Side-chain swaps in an antibody Fv against a VbhA domain protein

The target is an antitoxin VbhA domain-containing protein from Corynebacterium.

Target sequence, whose residues are named without a prefix: MKLKVRRFTNAELRARQRDLRAKLTESLGVALPSDDVLKELAWSGGFTYEQRDIYDELRRVESLLGER

Starting Fv, with heavy (H:) and light (L:) chains each numbered sequentially: VH: QITLKESGPTLVKPTQTLTLTCTFSGFGPSSEYSLDSWIRQPPGKALEWLASIFGEVIKSYNPSLKSRLTVTKDTSKNQVVLTMTNMDPVDTATYYCARVERRSFAYWGQGTLVTVSS VL: DIQMTQSPSSLSTSVGDRVTITCRASQDIEEYLAWYQQKPGKAPKLLIYDATSLQSGVASRFSGSGSGTDFTFTISSLQPEDVATYFCQQNLSTQKTFGQGTKLEIK

The two are predicted to dock like this:
């Protein structure tokens, strides 16, 4: 059985990043603060379950892009 | 070293709006980058989280009470304010403010008992 | 909501005894669990954070273990000043929920 592996392009990852940032903004109800403030908010446990799921996925996408 | 103190009325009538203020004092981290919360405890019962605010703008509320709650923070005054509308005798509780450190409530105020009675 | 169920609801034991209290979460909360001590008329005091880590200034006879859904709090040798109610609390998200508490008394 042959496994099919697909890498996401940077364009696909940046589109996903934009979508996740928009979803997080909508869920928080305010403009997104800086990445450092978002990390502190996450560290303090200040996200709802939905926001934490969005943020965790955003961090994964940004890691694949070679960012934060 | 950081100290929290709740202030506000101890007796309110049903339907009135409760406003409580938490004042942070002492040496410690800036409230701009802290998660601060309100928690209540009815006599003899479990603690119930009400609301949290990170900095001045990022707020979260207990979903079952959200329509009745407002939390604000003034970082220049080191004050967090809870407003709870339409008070009822079942809301009688000790109300605490607390500051989070590493996801846990590391610092608590002494609490204030609020009695809701005609 | 993540429900936290503590056991037992009350416990009466002797000075010097080992005390064990358990807490079960209704879903996986990883290690994001705290233990608090509350004496009558006082605010809760944080003892254990992240399931196993001892808060600064807390006596070493207190400890915590577990991850996922099943957690244990232990007092290795009960002292008279440990008479209190003990609560677990999940902090996976901002919607914090607390256990109902375990009232600890000395025989």
């Amino acid at each position: 059985m042959k496994l099919k592996v697909r890498r996401f392009t940077n364009a696909e990852l940046r589109a996903r990043q934009r979508d996740l940032r928009a979803k997080l903004t909508e869920s928080l109800g305010v403009a997104l603060p800086s990445d450092d403030v978002l990390k502190e908010l996450a560290w303090s446990g200040g996200f709802t379950y939905e926001q934490r799921d969005i943020y965790d996925e955003l961090r994964r996408v940004e890691s694949l892009l070679g960012e934060r | 070293q950081i100290t929290l103190k709740e202030s506000g009325p101890t007796l309110v009538k049903p339907t009135q709006t409760l406003t409580l203020t938490c004042t942070f004092s002492g040496f410690g981290p800036s409230s701009e980058y802290s998660l601060d919360s309100w928690i209540r405890q009815p006599p003899g019962k479990a603690l119930e989280w009400l609301a949290s605010i990170f900095g001045e703008v990022i707020k979260s509320y207990n979903p079952s009470l959200k329509s009745r709650l407002t939390v604000t923070k003034d970082t220049s005054k080191n004050q967090v304010v809870l407003t709870m509308t339409n008070m009822d005798p079942v809301d009688t509780a000790t109300y605490y403010c607390a500051r989070v450190e590493r996801r846990s409530f590391a610092y608590w105020g002494q609490g204030t008992l609020v009695t809701v009675s005609s | 909501d993540i429900q936290m169920t503590q056991s037992p609801s009350s416990l009466s034991t002797s000075v010097g005894d080992r005390v064990t209290i358990t807490c079960r979460a209704s879903q996986d909360i990883e290690e994001y669990l705290a233990w608090y001590q509350q004496k009558p008329g006082k605010a809760p005091k944080l003892l254990i954070y992240d399931a196993t880590s001892l808060q600064s200034g807390v006596a070493s006879r207190f400890s915590g273990s577990g991850s996922g859904t099943d957690f244990t709090f232990t007092i290795s040798s009960l002292q008279p000043e440990d008479v209190a109610t003990y609560f677990c609390q999940q902090n996976l998200s901002t919607q914090k929920t607390f256990g109902q508490g375990t009232k600890l008394e000395i025989k």

All structures and binding outcomes here are computational predictions, and none has been measured.

Trial 1 swaps L: glutamate 30 to serine in CDR-L1, where the glutamate forms a salt bridge with the target's Arg52. Is this variant predicted to enhance binding?

Result: No, it is predicted to reduce binding. The serine makes no lasting contact with the target. It is short and uncharged, so the lost salt bridge is the likely cost. The starting design remains the incumbent, the best design so far.

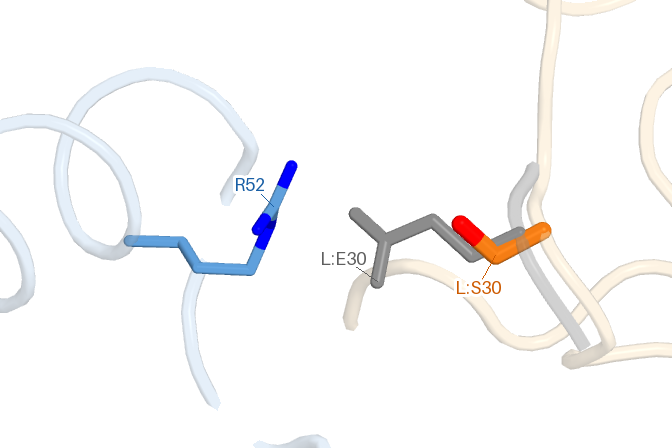
L: glutamate 30 to serine beside Arg52, with the old side chain in gray, the new one in orange and the target in blue. Here and below, any dashes link polar atoms that lie close in one sampled model; some don't hold up in repeat predictions, and the text doesn't count them.

Trial 2 swaps L: serine 93 to isoleucine in CDR-L3. The serine rests against the target's Thr48 and Tyr49. Would this swap be expected to give a better binder than the incumbent?

Result: Yes, a better binder is predicted. Isoleucine meets the same residues, and its larger nonpolar surface probably suits the threonine methyl group and the tyrosine ring. Elsewhere, L:Gln27 now touches Tyr49 and hydrogen bonds to it, while H:Leu35 loses contact with Gly46. The swap is carried forward.

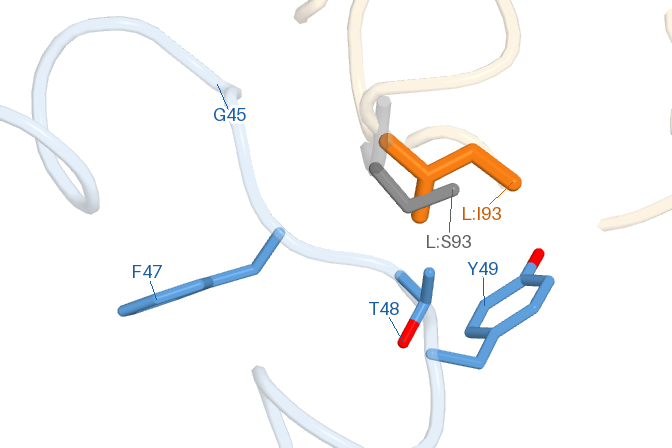
L: serine 93 to isoleucine, with target residues Gly45, Phe47, Thr48 and Tyr49.

Trial 3 swaps H: phenylalanine 54 to serine in CDR-H2. The ring lies across Val37, Glu40 and Leu41, on a helical part of the target. Is the variant predicted to bind more strongly?

Result: No, it appears to bind more weakly in the model. Serine only grazes Val37 and Leu41 and no longer reaches Glu40. A small polar side chain presumably leaves this largely hydrophobic patch uncovered. H:Phe54 stays.

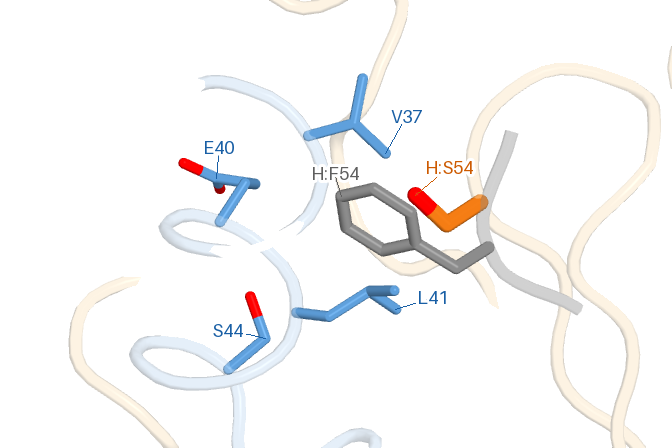
H: phenylalanine 54 to serine, with target residues Val37, Glu40, Leu41 and Ser44.

Trial 4 swaps L: leucine 92 to arginine in CDR-L3. In the incumbent, the leucine sits against Tyr49 and Arg52. Might the variant be expected to bind more poorly?

Result: Yes, far poorer binding is expected. The new arginine puts a positive charge close to Arg52, and the salt bridge from L:Glu30 disappears. L:Gln27 also stops leaning on Tyr49, and H:Ile58 parts from Pro33. New hydrogen bonds from L:Thr94 to the backbone of Phe47 and Thr48 do not compensate, nor does the return of H:Leu35 to Gly46. Charge repulsion and the broken salt bridge probably explain the size of the drop. The swap is discarded.

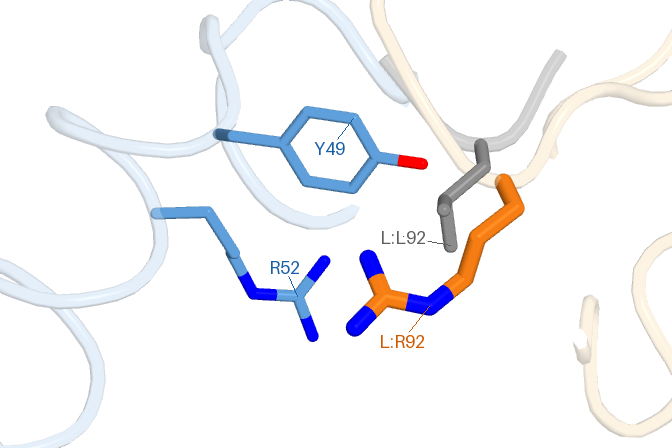
L: leucine 92 to arginine, with target residues Tyr49 and Arg52.

Trial 5 swaps H: phenylalanine 54 to isoleucine, replacing the ring that covers Val37, Glu40 and Leu41 with a branched hydrocarbon. Does the modelled variant hold on to the target more tightly?

Result: Seemingly not; its predicted grip loosens. Isoleucine reaches the same residues, so the contacts alone do not explain the loss. Taken with the serine variant, it suggests that the patch favors a broad, flat ring and that being hydrophobic is not enough. The incumbent stands.

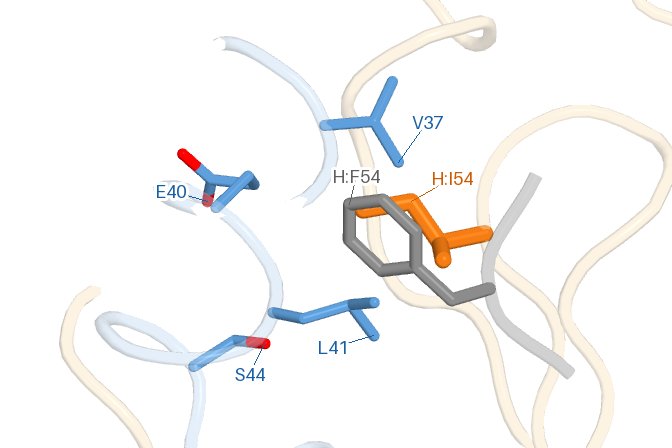
H: phenylalanine 54 to isoleucine, with target residues Val37, Glu40, Leu41 and Ser44.

Trial 6 swaps H: isoleucine 58 to alanine in CDR-H2. The isoleucine touches Pro33 and Leu41. Does this enhance the computed binding?

Result: No, computed binding is reduced. Alanine loses Pro33 and only brushes Leu41. Elsewhere, L:Gln27 no longer rests on Tyr49, and H:Arg103 comes near the similarly charged Arg52. The simplest reading is that a methyl group is too small to fill this nonpolar space. H:Ile58 is retained.

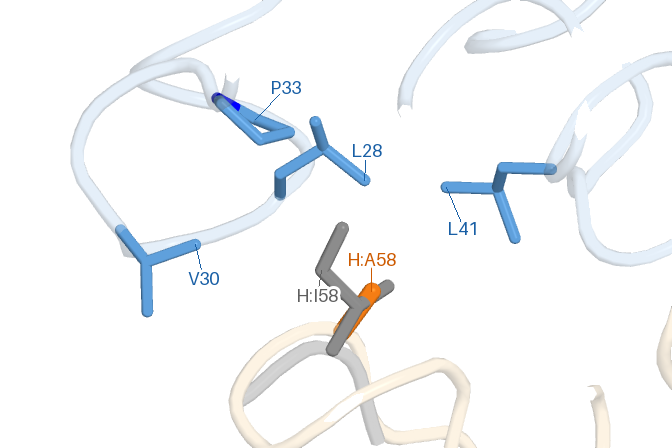
H: isoleucine 58 to alanine, with target residues Leu28, Val30, Pro33 and Leu41.

Trial 7 swaps L: aspartate 28 to leucine in CDR-L1. The aspartate makes glancing contact with Tyr49. Would ordering this variant be expected to give a better binder?

Result: No, an equivalent binder is predicted. Leucine also just skims Tyr49, which suggests that the position is too peripheral for its chemistry to matter much. H:Arg103 loses a hydrogen bond to the backbone of Trp43 and approaches Arg52, with no evident net cost. The incumbent is unchanged.

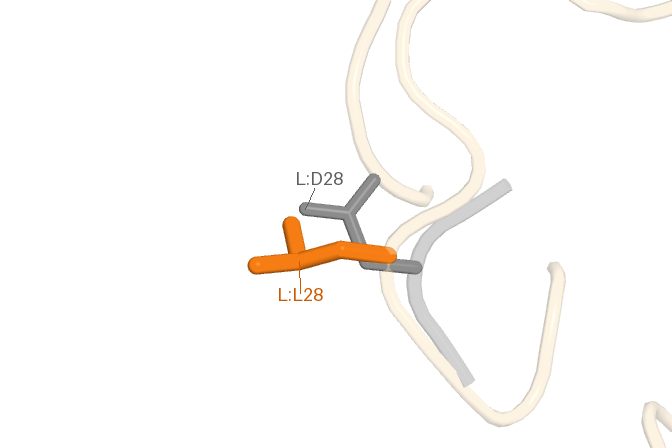
L: aspartate 28 to leucine, with no target residue near enough to be drawn.

Trial 8 swaps L: leucine 92 to aspartate, placing a negative charge where the leucine meets Tyr49 and Arg52. Is this variant predicted to bind more strongly?

Result: No, the prediction is for weaker binding. Aspartate forms a salt bridge with Arg52 and hydrogen bonds to it through its own backbone, but it gives up Tyr49, and L:Glu30 loses its bridge to Arg52. H:Arg103 shifts as it does in trial 7. The design seems to trade one salt bridge for another while sacrificing nonpolar contact. The leucine stays.

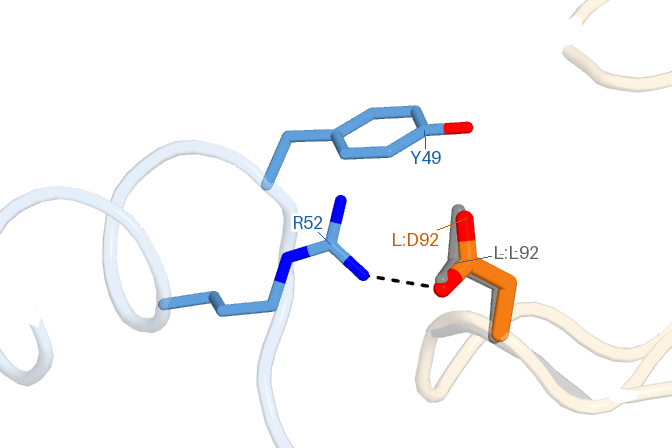
L: leucine 92 to aspartate, with target residues Tyr49 and Arg52.

Trial 9 swaps L: leucine 92 to histidine, offering Tyr49 and Arg52 a polar ring in place of the hydrocarbon they touch. Might this variant be expected to bind more poorly?

Result: Yes, poorer binding is expected. Histidine keeps both neighbors and adds a hydrogen bond to Arg52. H:Arg103 again nears Arg52, but that also happens without penalty in trial 7, so the contacts give no clear explanation. Burying a polar group here may cost more than its hydrogen bond repays. The swap is dropped.

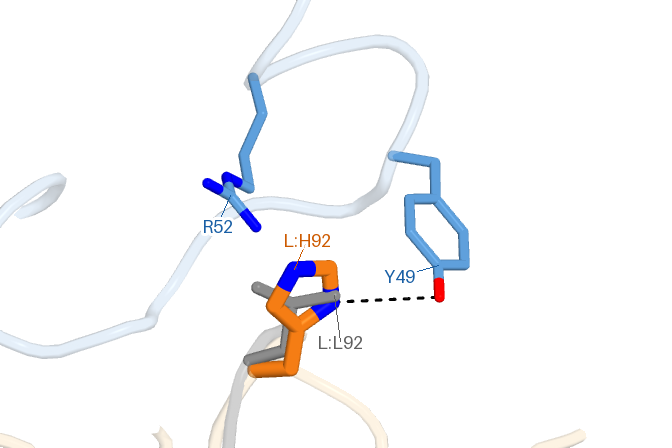
L: leucine 92 to histidine, with target residues Tyr49 and Arg52.

Trial 10 swaps L: threonine 94 to valine in CDR-L3. The threonine lies along a target loop, touching Gly46, Phe47 and Thr48, and its backbone hydrogen bonds to the backbones of Gly45 and Phe47. Does the variant hold the target more tightly in the model?

Result: Seemingly yes, its predicted grip tightens. Valine keeps all of these interactions, while H:Arg103 loses its bond to the Trp43 backbone and L:Gln27 stops resting on Tyr49. No new contact accounts for the gain. Valine has nearly the shape of threonine, with a methyl in place of the hydroxyl, so it may simply be easier to bury. L:Val94 joins L:Ile93 in the incumbent.

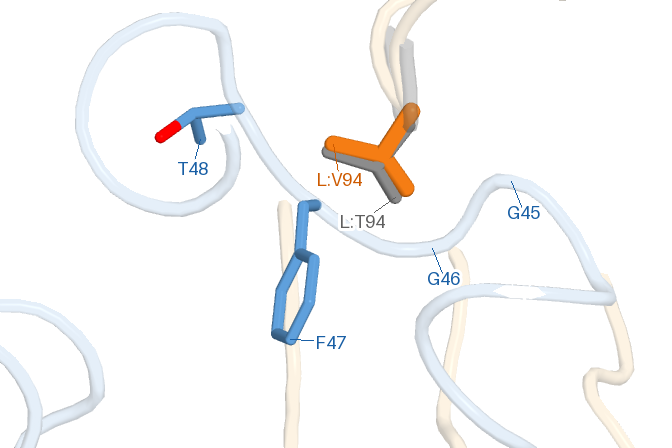
L: threonine 94 to valine, with target residues Gly45, Gly46, Phe47 and Thr48.

Trial 11 swaps L: leucine 92 to isoleucine, moving the branch point of the side chain that contacts Tyr49 and Arg52. Does this enhance predicted binding?

Result: No, predicted binding is essentially unaltered. Isoleucine lies against the same residues. Set beside the arginine, aspartate and histidine variants, this suggests that nonpolar character matters more here than exact shape. The incumbent keeps leucine.

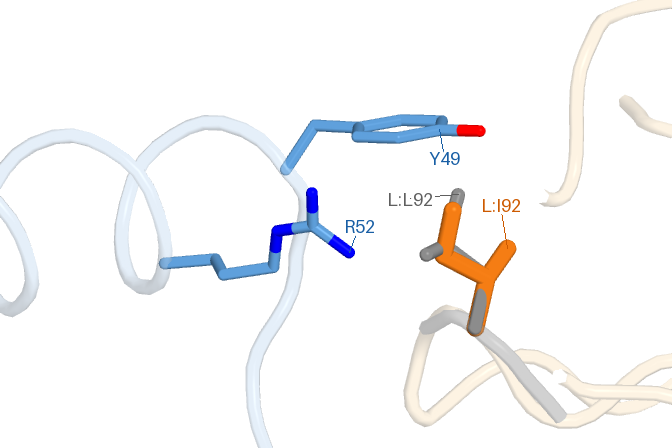
L: leucine 92 to isoleucine, with target residues Tyr49 and Arg52.

Trial 12 swaps L: lysine 96 to arginine in CDR-L3. The lysine donates a hydrogen bond to the backbone of Gly45. Would this be expected to give a better binder than the incumbent?

Result: Yes, the prediction is a better binder. Arginine bonds to the backbone of Ser44 as well as Gly45, and L:Gln27 settles back against Tyr49. The charge is unchanged, so the gain probably comes from the wide guanidinium group, which can span neighboring carbonyl oxygens. The swap is carried forward.

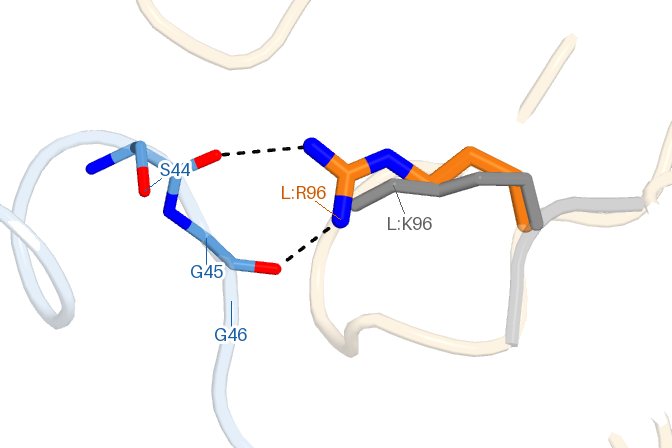
L: lysine 96 to arginine, with target residues Ser44, Gly45 and Gly46.

Trial 13 swaps L: aspartate 28 to glutamate, lengthening the acidic side chain that brushes Tyr49. Is the variant predicted to bind more strongly?

Result: No, it appears comparable in the model. Despite its extra reach, glutamate hardly meets Tyr49 either. As with leucine, this fits a position at the rim of the interface. L:Asp28 remains.

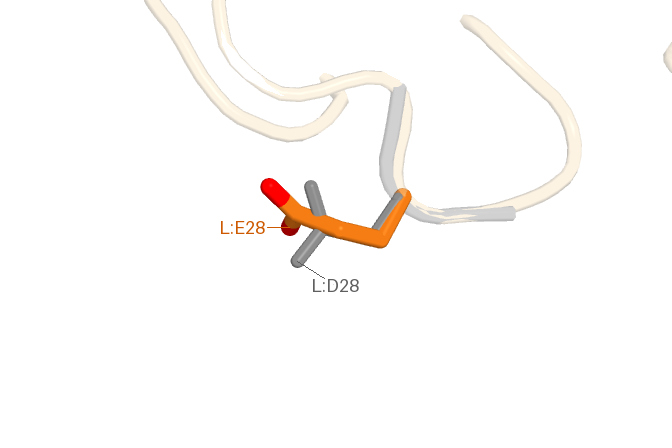
L: aspartate 28 to glutamate, with no target residue close enough to be shown.

Trial 14 swaps H: valine 57 to methionine in CDR-H2. The valine touches Val30 in a target loop. Might the variant be expected to bind more poorly?

Result: No; binding is expected to be similar. Methionine contacts Val30 and finds no further partner, so its extra length seems to add little. The incumbent keeps valine.

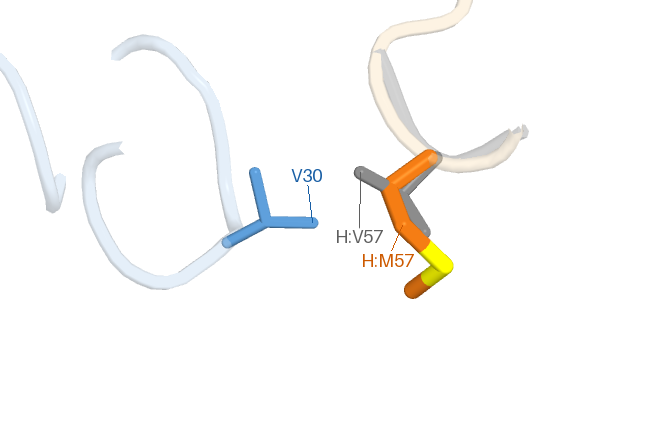
H: valine 57 to methionine, with target residue Val30.

Trial 15 swaps L: leucine 92 to isoleucine again, now with L:Arg96 present. The leucine still lies against Tyr49 and Arg52. Does the modelled variant hold on more tightly?

Result: Seemingly not; its predicted grip stays similar. Isoleucine preserves the same contacts, and the two side chains look interchangeable in this background too. The incumbent stands.

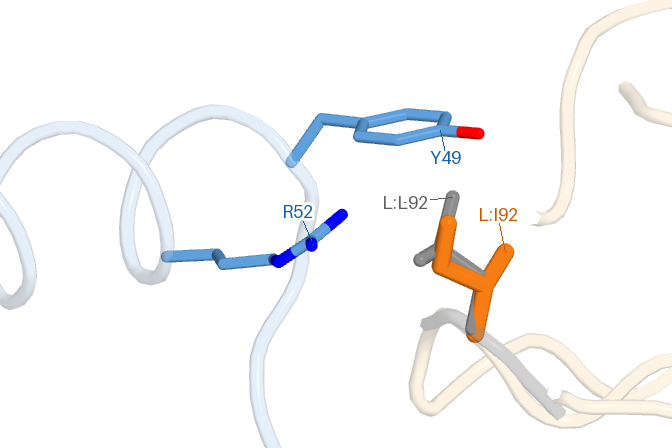
L: leucine 92 to isoleucine, shown with Tyr49 and Arg52 of the target.

The best design overall combines L: serine 93 to isoleucine, L: threonine 94 to valine and L: lysine 96 to arginine. It is predicted to bind far better than the start, and its interface is modelled with confidence.

Final sequence: VH: QITLKESGPTLVKPTQTLTLTCTFSGFGPSSEYSLDSWIRQPPGKALEWLASIFGEVIKSYNPSLKSRLTVTKDTSKNQVVLTMTNMDPVDTATYYCARVERRSFAYWGQGTLVTVSS VL: DIQMTQSPSSLSTSVGDRVTITCRASQDIEEYLAWYQQKPGKAPKLLIYDATSLQSGVASRFSGSGSGTDFTFTISSLQPEDVATYFCQQNLIVQRTFGQGTKLEIK

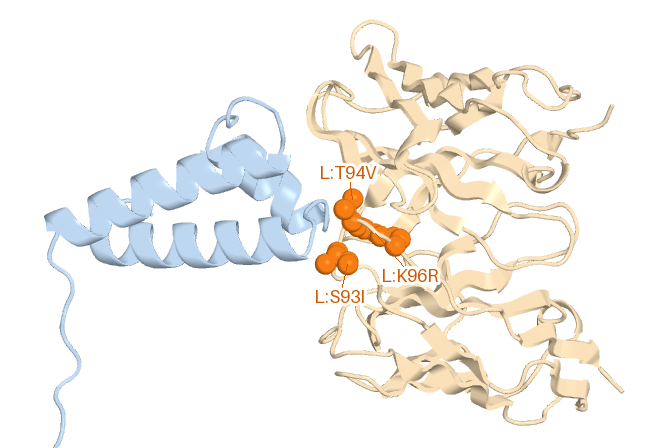
The whole final complex, with the target in pale blue, the binder in pale orange and the side chains that differ from the start as orange spheres.

The predictions favor a binder whose CDR-L3 follows the target from Ser44 to Arg52 with mostly nonpolar side chains: leucine or isoleucine at L:92, isoleucine at L:93, and valine at L:94, whose backbone pairs with the target loop. They also favor arginine at L:96 to bond with the backbone of Ser44 and Gly45, and glutamate at L:30 to pair with Arg52. On the heavy chain, they favor an aromatic ring at H:54 over Val37, Glu40 and Leu41, and a bulky hydrophobic residue at H:58 beside Leu41. Positions L:28 and H:57 tolerate the swaps tried but gain nothing from them.

The predictions argue against shrinking H:54 or H:58, removing the charge at L:30, or putting a polar or charged side chain at L:92, above all a positive one next to Arg52.